Engineer: The surface this binder covers is a threonine-rich sheet face and a neighboring strand edge on an MmpS family membrane protein from Bacteroidota.

The target sequence: MRKLLFISIITLLFSCSKDDEPDRTMYNITYTVTATNGATINKVEYRDSQGKLIELTNVNSPWTINLNVRAGLGLEAVAYGDIPYQGSLSITAVWVPEGGDSQSETDTLGNNTPDSTINNGKVEISGRTLPD

The starting minibinder, 79 residues long: QQYRNKVKSSEDAEIRFTIAQIMQTLQNMIQEIEKKGDDSPDAKLALAILRTRLQIAASIFMAVVQEAEEREREAEENQ

Analyst: Every structure here is modeled, and every verdict on binding is a prediction from those models, with nothing measured. The binder's N-terminal strand pairs with the target's Ser104 to Asn112, while two helices cover the sheet.

Engineer: What about p.Phe61His? In the binder's second helix, Phe61 rests on the target's Thr32 and Thr92.

Analyst: It is computed to be unfavorable, with no reliable placement. Histidine probably covers the threonine methyl groups less well.

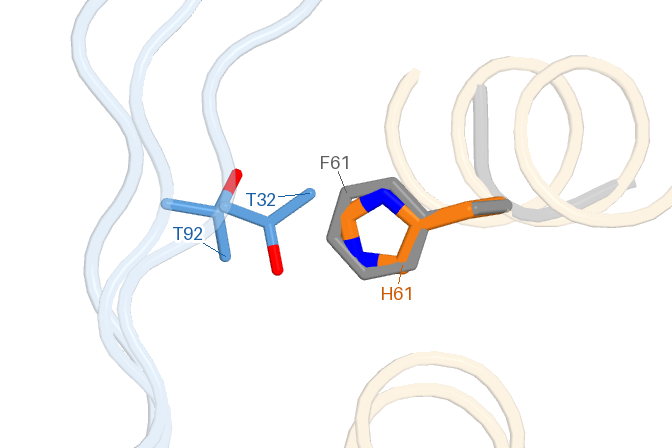
The p.Phe61His mutation overlaid on the earlier pose near Thr32 and Thr92, with the old side chain gray, the new orange and target residues blue. Only one of the repeated predictions is pictured each time, with dashes for its possible hydrogen bonds; only those that persist from model to model count as bonds in the text.

Engineer: On the binder's strand, Lys8 touches the target's Glu105, near the like-charged Arg128. What does p.Lys8Gln do?

Analyst: It is predicted to be neutral. Glutamine keeps the Glu105 contact and hydrogen-bonds to Arg128, so relieving that repulsion apparently matters little.

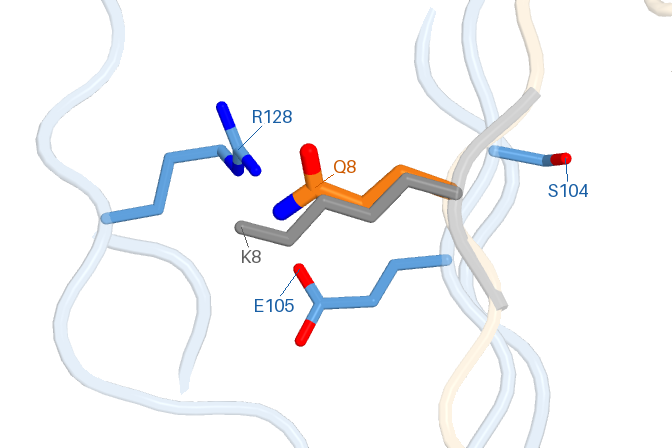
The p.Lys8Gln mutation beside target Ser104, Glu105 and Arg128.

Engineer: And p.Arg4Glu? Binder Arg4 salt-bridges to target Asp107, touches Leu109 and hydrogen-bonds to Lys122's backbone.

Analyst: The predicted effect is negative, and the pose becomes uncertain. Charge reversal likely turns attraction to Asp107 into repulsion.

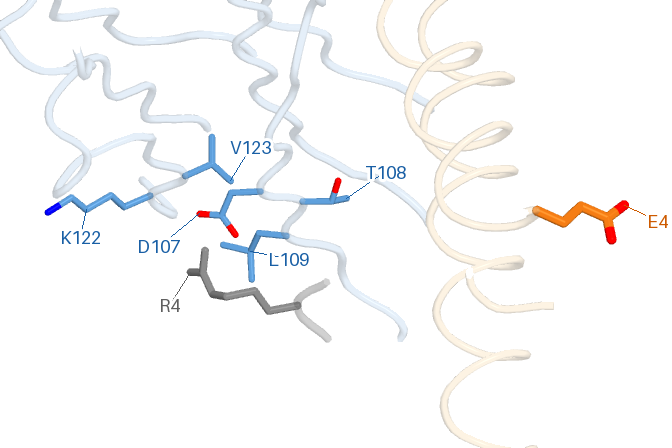
The p.Arg4Glu mutation overlaid on the earlier pose near target Asp107, Leu109 and Lys122.

Engineer: In the first helix, Phe17 covers the target's Asn28, Thr30, Val94 and Val96. How does p.Phe17Leu fare?

Analyst: The score is about unchanged. Leucine retains only Val94, and binder Met23 loses target Thr32. A ring seems dispensable here.

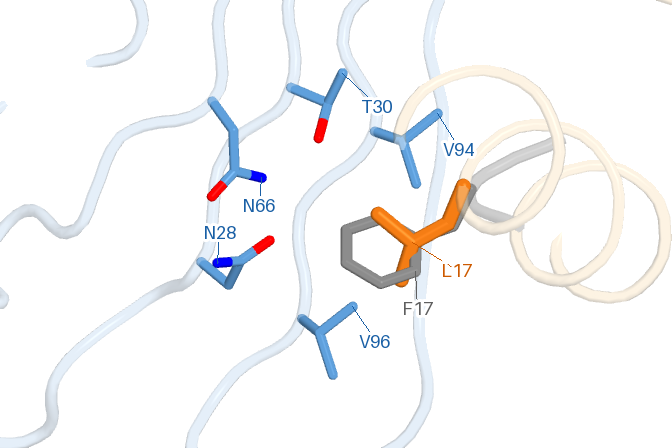
The p.Phe17Leu mutation near target Asn28, Thr30, Val94 and Val96.

Engineer: Consider p.Val7Leu, p.Gln27Arg, p.Gln55Lys and p.Glu69Asp together. Binder Val7 pairs with target Thr106, which Glu69 grazes; Gln27 and Gln55 hydrogen-bond to the backbones of Thr64 and Ser61.

Analyst: This design is disfavored by the calculation and lacks a dependable pose. The glutamine bonds may be lost, but no single mutation can be blamed.

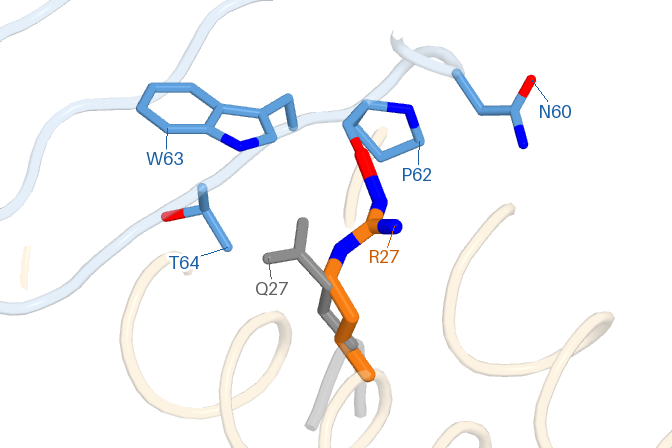
The p.Gln27Arg mutation near target Pro62, Trp63 and Thr64.

Engineer: What of p.Gln1His, p.Ser9Gln, p.Phe17Val and p.Phe61Glu? Binder Gln1 makes backbone bonds to Asn112 and Thr113, Ser9 does so to Ser104, and both phenylalanines cover the sheet.

Analyst: The set is predicted to be deleterious, leaving the docking unresolved. Burying a charge at position 61 is one plausible cause among several.

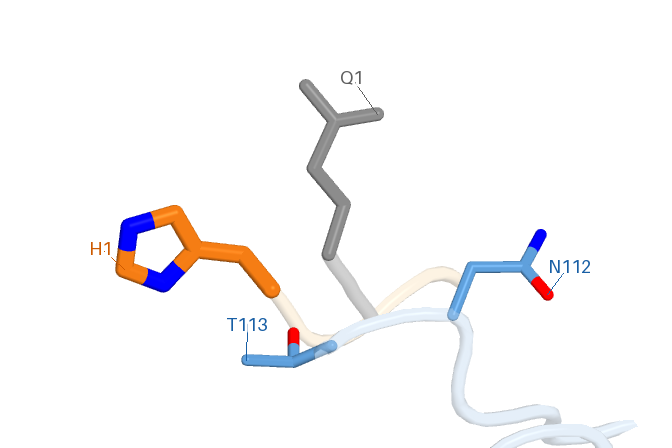
The p.Gln1His mutation overlaid on the earlier pose near target Asn112 and Thr113.

Engineer: Ala58, in the second helix, sits against the target's Pro62. What happens with p.Ala58Leu?

Analyst: It is inferior by the score, and no trustworthy complex emerges. Leucine probably needs more room than this spot offers.

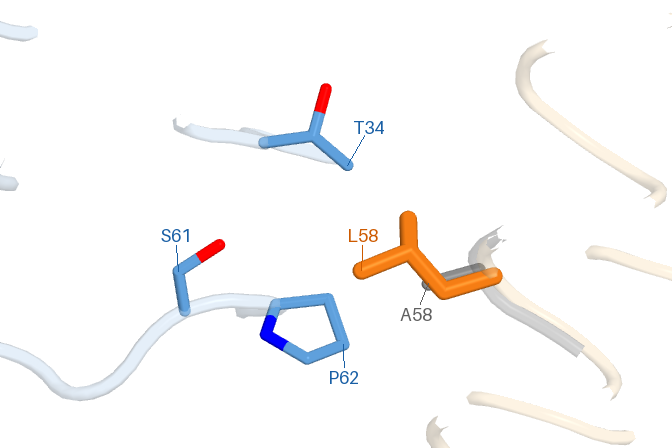
The p.Ala58Leu mutation overlaid on the earlier pose near target Thr34, Ser61 and Pro62.

Engineer: Take p.Asn5Glu, p.Val7Thr, p.Ser10Pro and p.Phe17Tyr. Binder Asn5 and Val7 pair with target Thr108 and Thr106, Ser10 skims Ser102 and Gln103, and Phe17 lies on the patch around Val94.

Analyst: The combination is computed to be favorable and becomes the best design so far. Strand pairing persists, Pro10 skims Ser102, and Tyr17 touches Val94. Binder Arg16 gains a hydrogen bond to Thr106, while Lys8 leaves Glu105. Threonine suits strands and proline can start helices, but the credit cannot be divided.

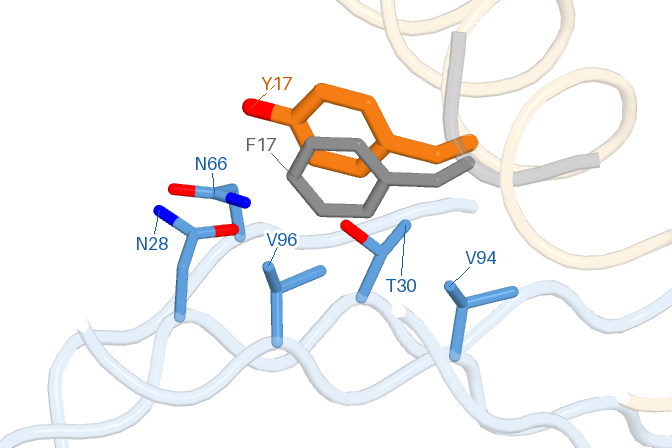
The p.Phe17Tyr mutation near target Asn28, Thr30, Val94 and Val96.

Engineer: With those four carried forward, what about p.Pro10Thr? That proline opens the first helix, just brushing target Ser102.

Analyst: The calculation disfavors it. Threonine also brushes Ser102, and binder Glu14 gains a backbone bond there, but Arg16 loses Thr106. Proline may help by fixing the helix's start.

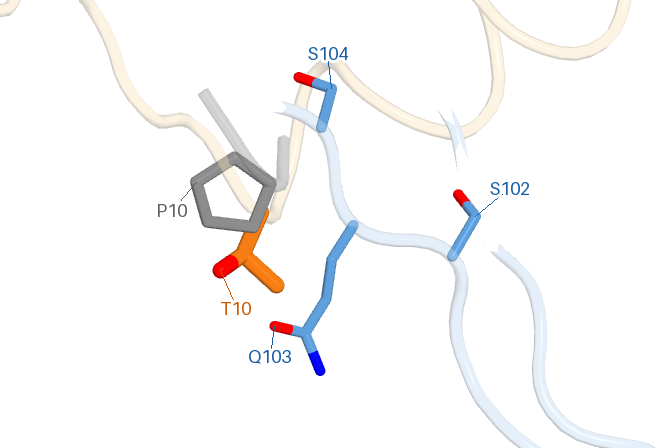
The p.Pro10Thr mutation near target Ser102, Gln103 and Ser104.

Engineer: And p.Met23Glu, in the first helix, where methionine leans on the target's Pro62?

Analyst: The predicted effect is strongly negative, with no credible pose. A carboxylate would likely shed water against that nonpolar ring without compensation.

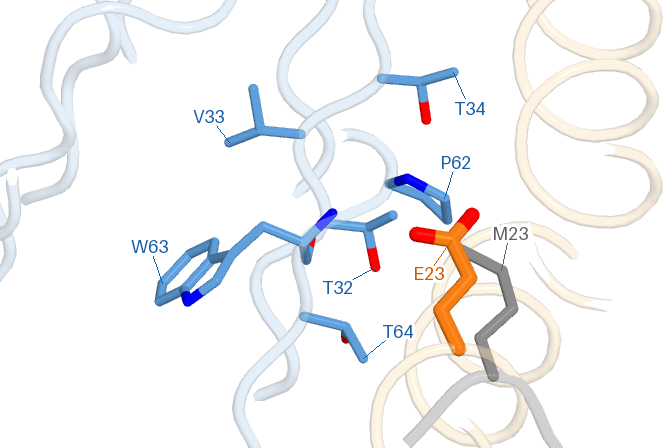
The p.Met23Glu mutation overlaid on the earlier pose near target Thr32, Pro62 and Thr64.

Engineer: Binder Lys8 still lies near the target's Arg128. What does p.Lys8Ser give?

Analyst: It is superior by the score, so Ser8 joins the best design so far. Serine hydrogen-bonds to the target's Ser104 backbone. Since glutamine removed the charge without benefit, albeit in an earlier background, this short-range bond is the likelier explanation.

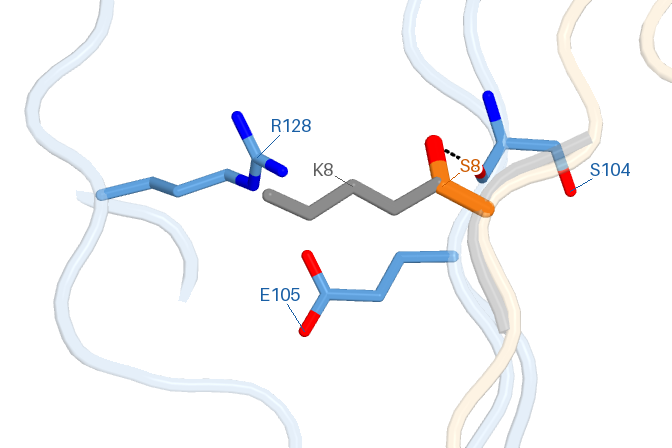
The p.Lys8Ser mutation beside target Ser104, Glu105 and Arg128.

Engineer: What about p.Gln1Lys, p.Ala13Leu, p.Met62Leu and p.Glu69Arg? Binder Gln1 bonds to Asn112 and Thr113, Ala13 meets Ser102 and Gln103, Met62 touches Thr34 and Ser90, and Glu69 hydrogen-bonds to Thr108.

Analyst: They are computed to be highly unfavorable, and placement is unreliable. Crowding at position 13 or losing Glu69's bond could contribute; neither is isolated.

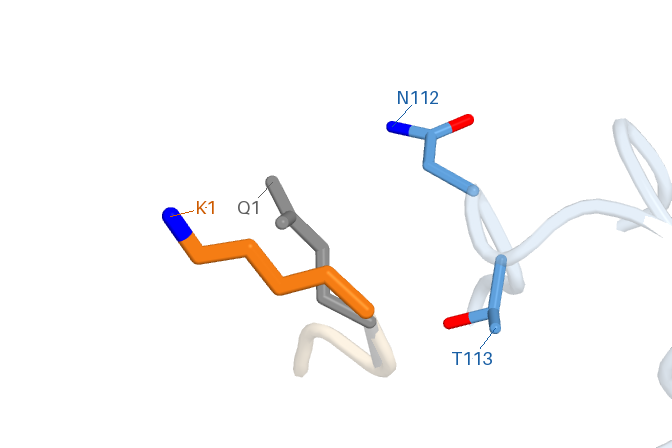
The p.Gln1Lys mutation near target Asn112 and Thr113.

Engineer: Asp12, early in the first helix, has no lasting target contact. How does p.Asp12Ala do?

Analyst: It is much inferior by the score, without a settled pose. Contacts don't explain this; aspartate may stabilize the helix's first turn.

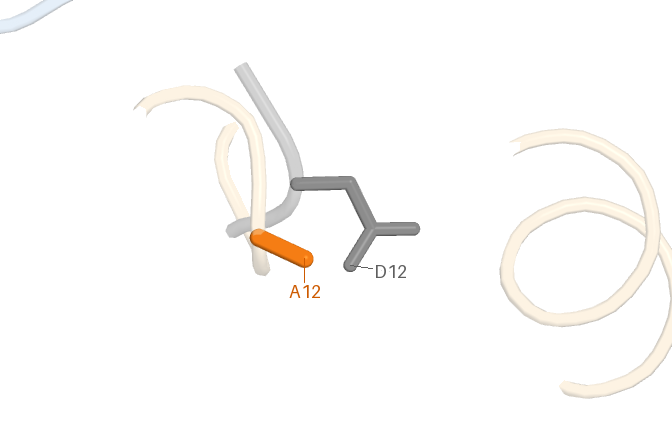
The p.Asp12Ala mutation, with no target residue close enough to draw.

Engineer: Consider p.Glu5Asp, p.Lys6Ser, p.Glu14Leu and p.Gln55Lys. Binder Glu5 pairs with Thr108, Lys6 touches Asp107, Glu14 grazes Ser102, and Gln55 bonds to Ser61's backbone.

Analyst: Together they are predicted to be severely deleterious, and the docking is doubtful. Aspartate suits strands poorly and serine removes a positive charge beside Asp107, though the culprit remains unknown.

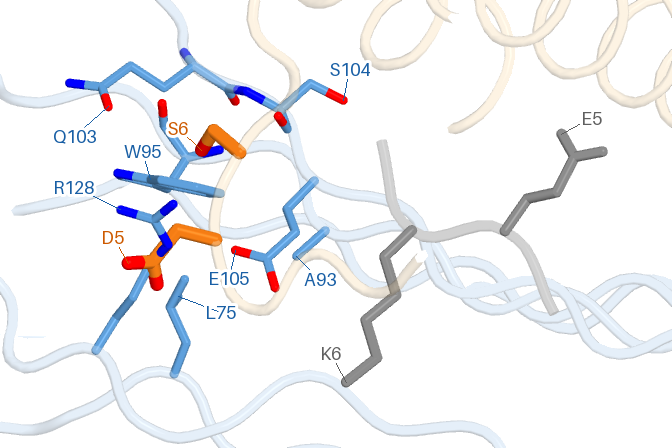
The p.Glu5Asp and p.Lys6Ser mutations overlaid on the earlier pose, with target Gln103, Ser104, Glu105 and Arg128.

Engineer: And p.Ile15Pro? This first-helix isoleucine makes no consistent target contact.

Analyst: The calculation heavily disfavors it and finds no convincing arrangement. Proline inside a helix breaks backbone hydrogen bonding, so the binder's fold probably suffers.

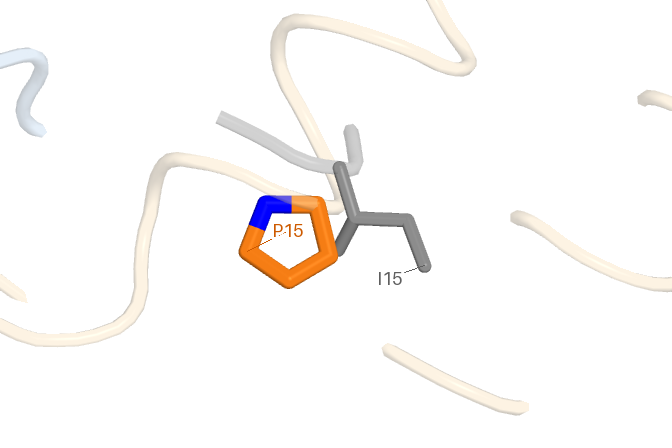
The p.Ile15Pro mutation, with no target residue within drawing range.

Engineer: What does p.Gln55Met do alone, where the second helix hydrogen-bonds to the target's Ser61 backbone?

Analyst: Its predicted effect is negative. Methionine only grazes Ser61 and Pro62, and losing the amide's bond is the likely cost.

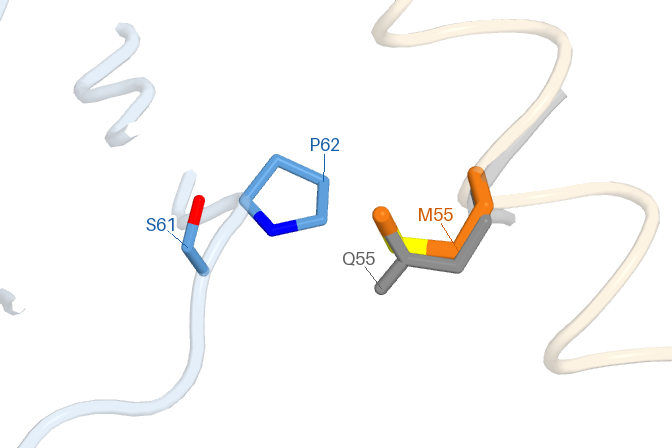
The p.Gln55Met mutation near target Ser61 and Pro62.

Engineer: And p.Ala58Gly, removing the binder methyl group that meets target Pro62?

Analyst: It is predicted to be strongly beneficial, giving the best design so far. Gly58 lightly touches Thr34 and Pro62. Binder Arg16, Tyr17 and Met23 gain contacts with Val94, Thr30 and Thr64 respectively, while Met62 loses Thr34. Glycine usually weakens helices, but here it may let them settle closer, consistent with leucine's result.

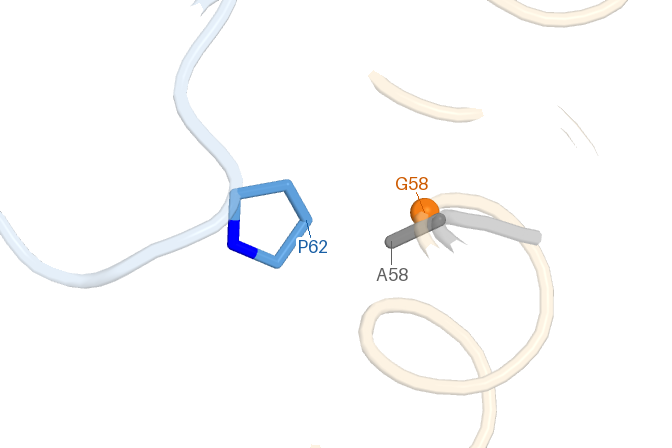
The p.Ala58Gly mutation beside target Pro62.

Engineer: Lys44, in the second helix, has no stable target contact. What about p.Lys44Gln?

Analyst: It is predicted to be neutral and is not kept. Glutamine also stays clear of the target, though binder Arg16 loses Val94.

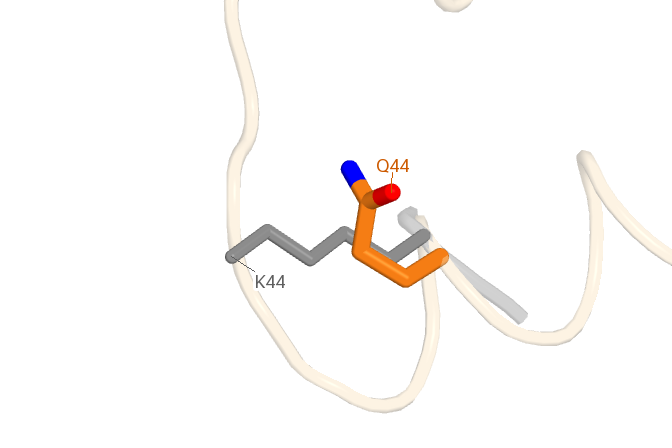
The p.Lys44Gln mutation, with no target residue near enough to show.

Engineer: Which design is best overall?

Analyst: The one carrying p.Asn5Glu, p.Val7Thr, p.Lys8Ser, p.Ser10Pro, p.Phe17Tyr and p.Ala58Gly. It is far superior to the start by the score, with a confidently modeled interface.

Its sequence: QQYREKTSSPEDAEIRYTIAQIMQTLQNMIQEIEKKGDDSPDAKLALAILRTRLQIAGSIFMAVVQEAEEREREAEENQ

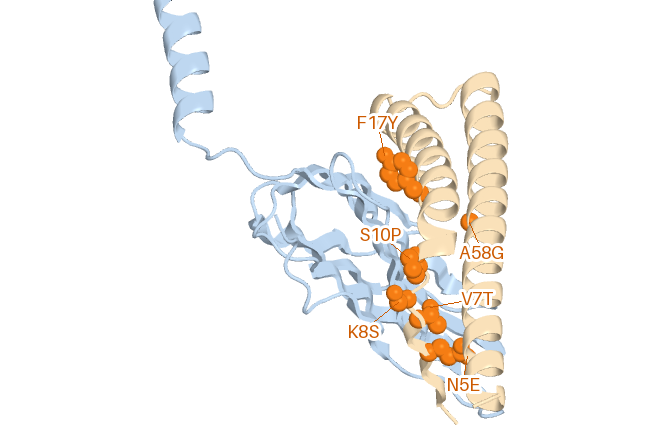
The final complex, target pale blue and binder pale orange, with side chains that differ from the start as orange spheres.

Engineer: What does this target want from a binder?

Analyst: The predictions favor a strand paired along the target's Ser104 to Asn112, with binder Arg4 facing Asp107 and serine at position 8 reaching Ser104's backbone. Over the sheet, they favor Phe61 on Thr32 and Thr92, nonpolar Met23 against Pro62, glycine at 58 to leave room, and Gln55 bonding to Ser61. Position 17 appears more tolerant, with leucine or an aromatic ring meeting Val94. Pro10 and Asp12 are worth keeping despite little or no contact. The calculations argue against acids at positions 4 and 23, histidine at 61, bulk at 58 and proline within the first helix at 15.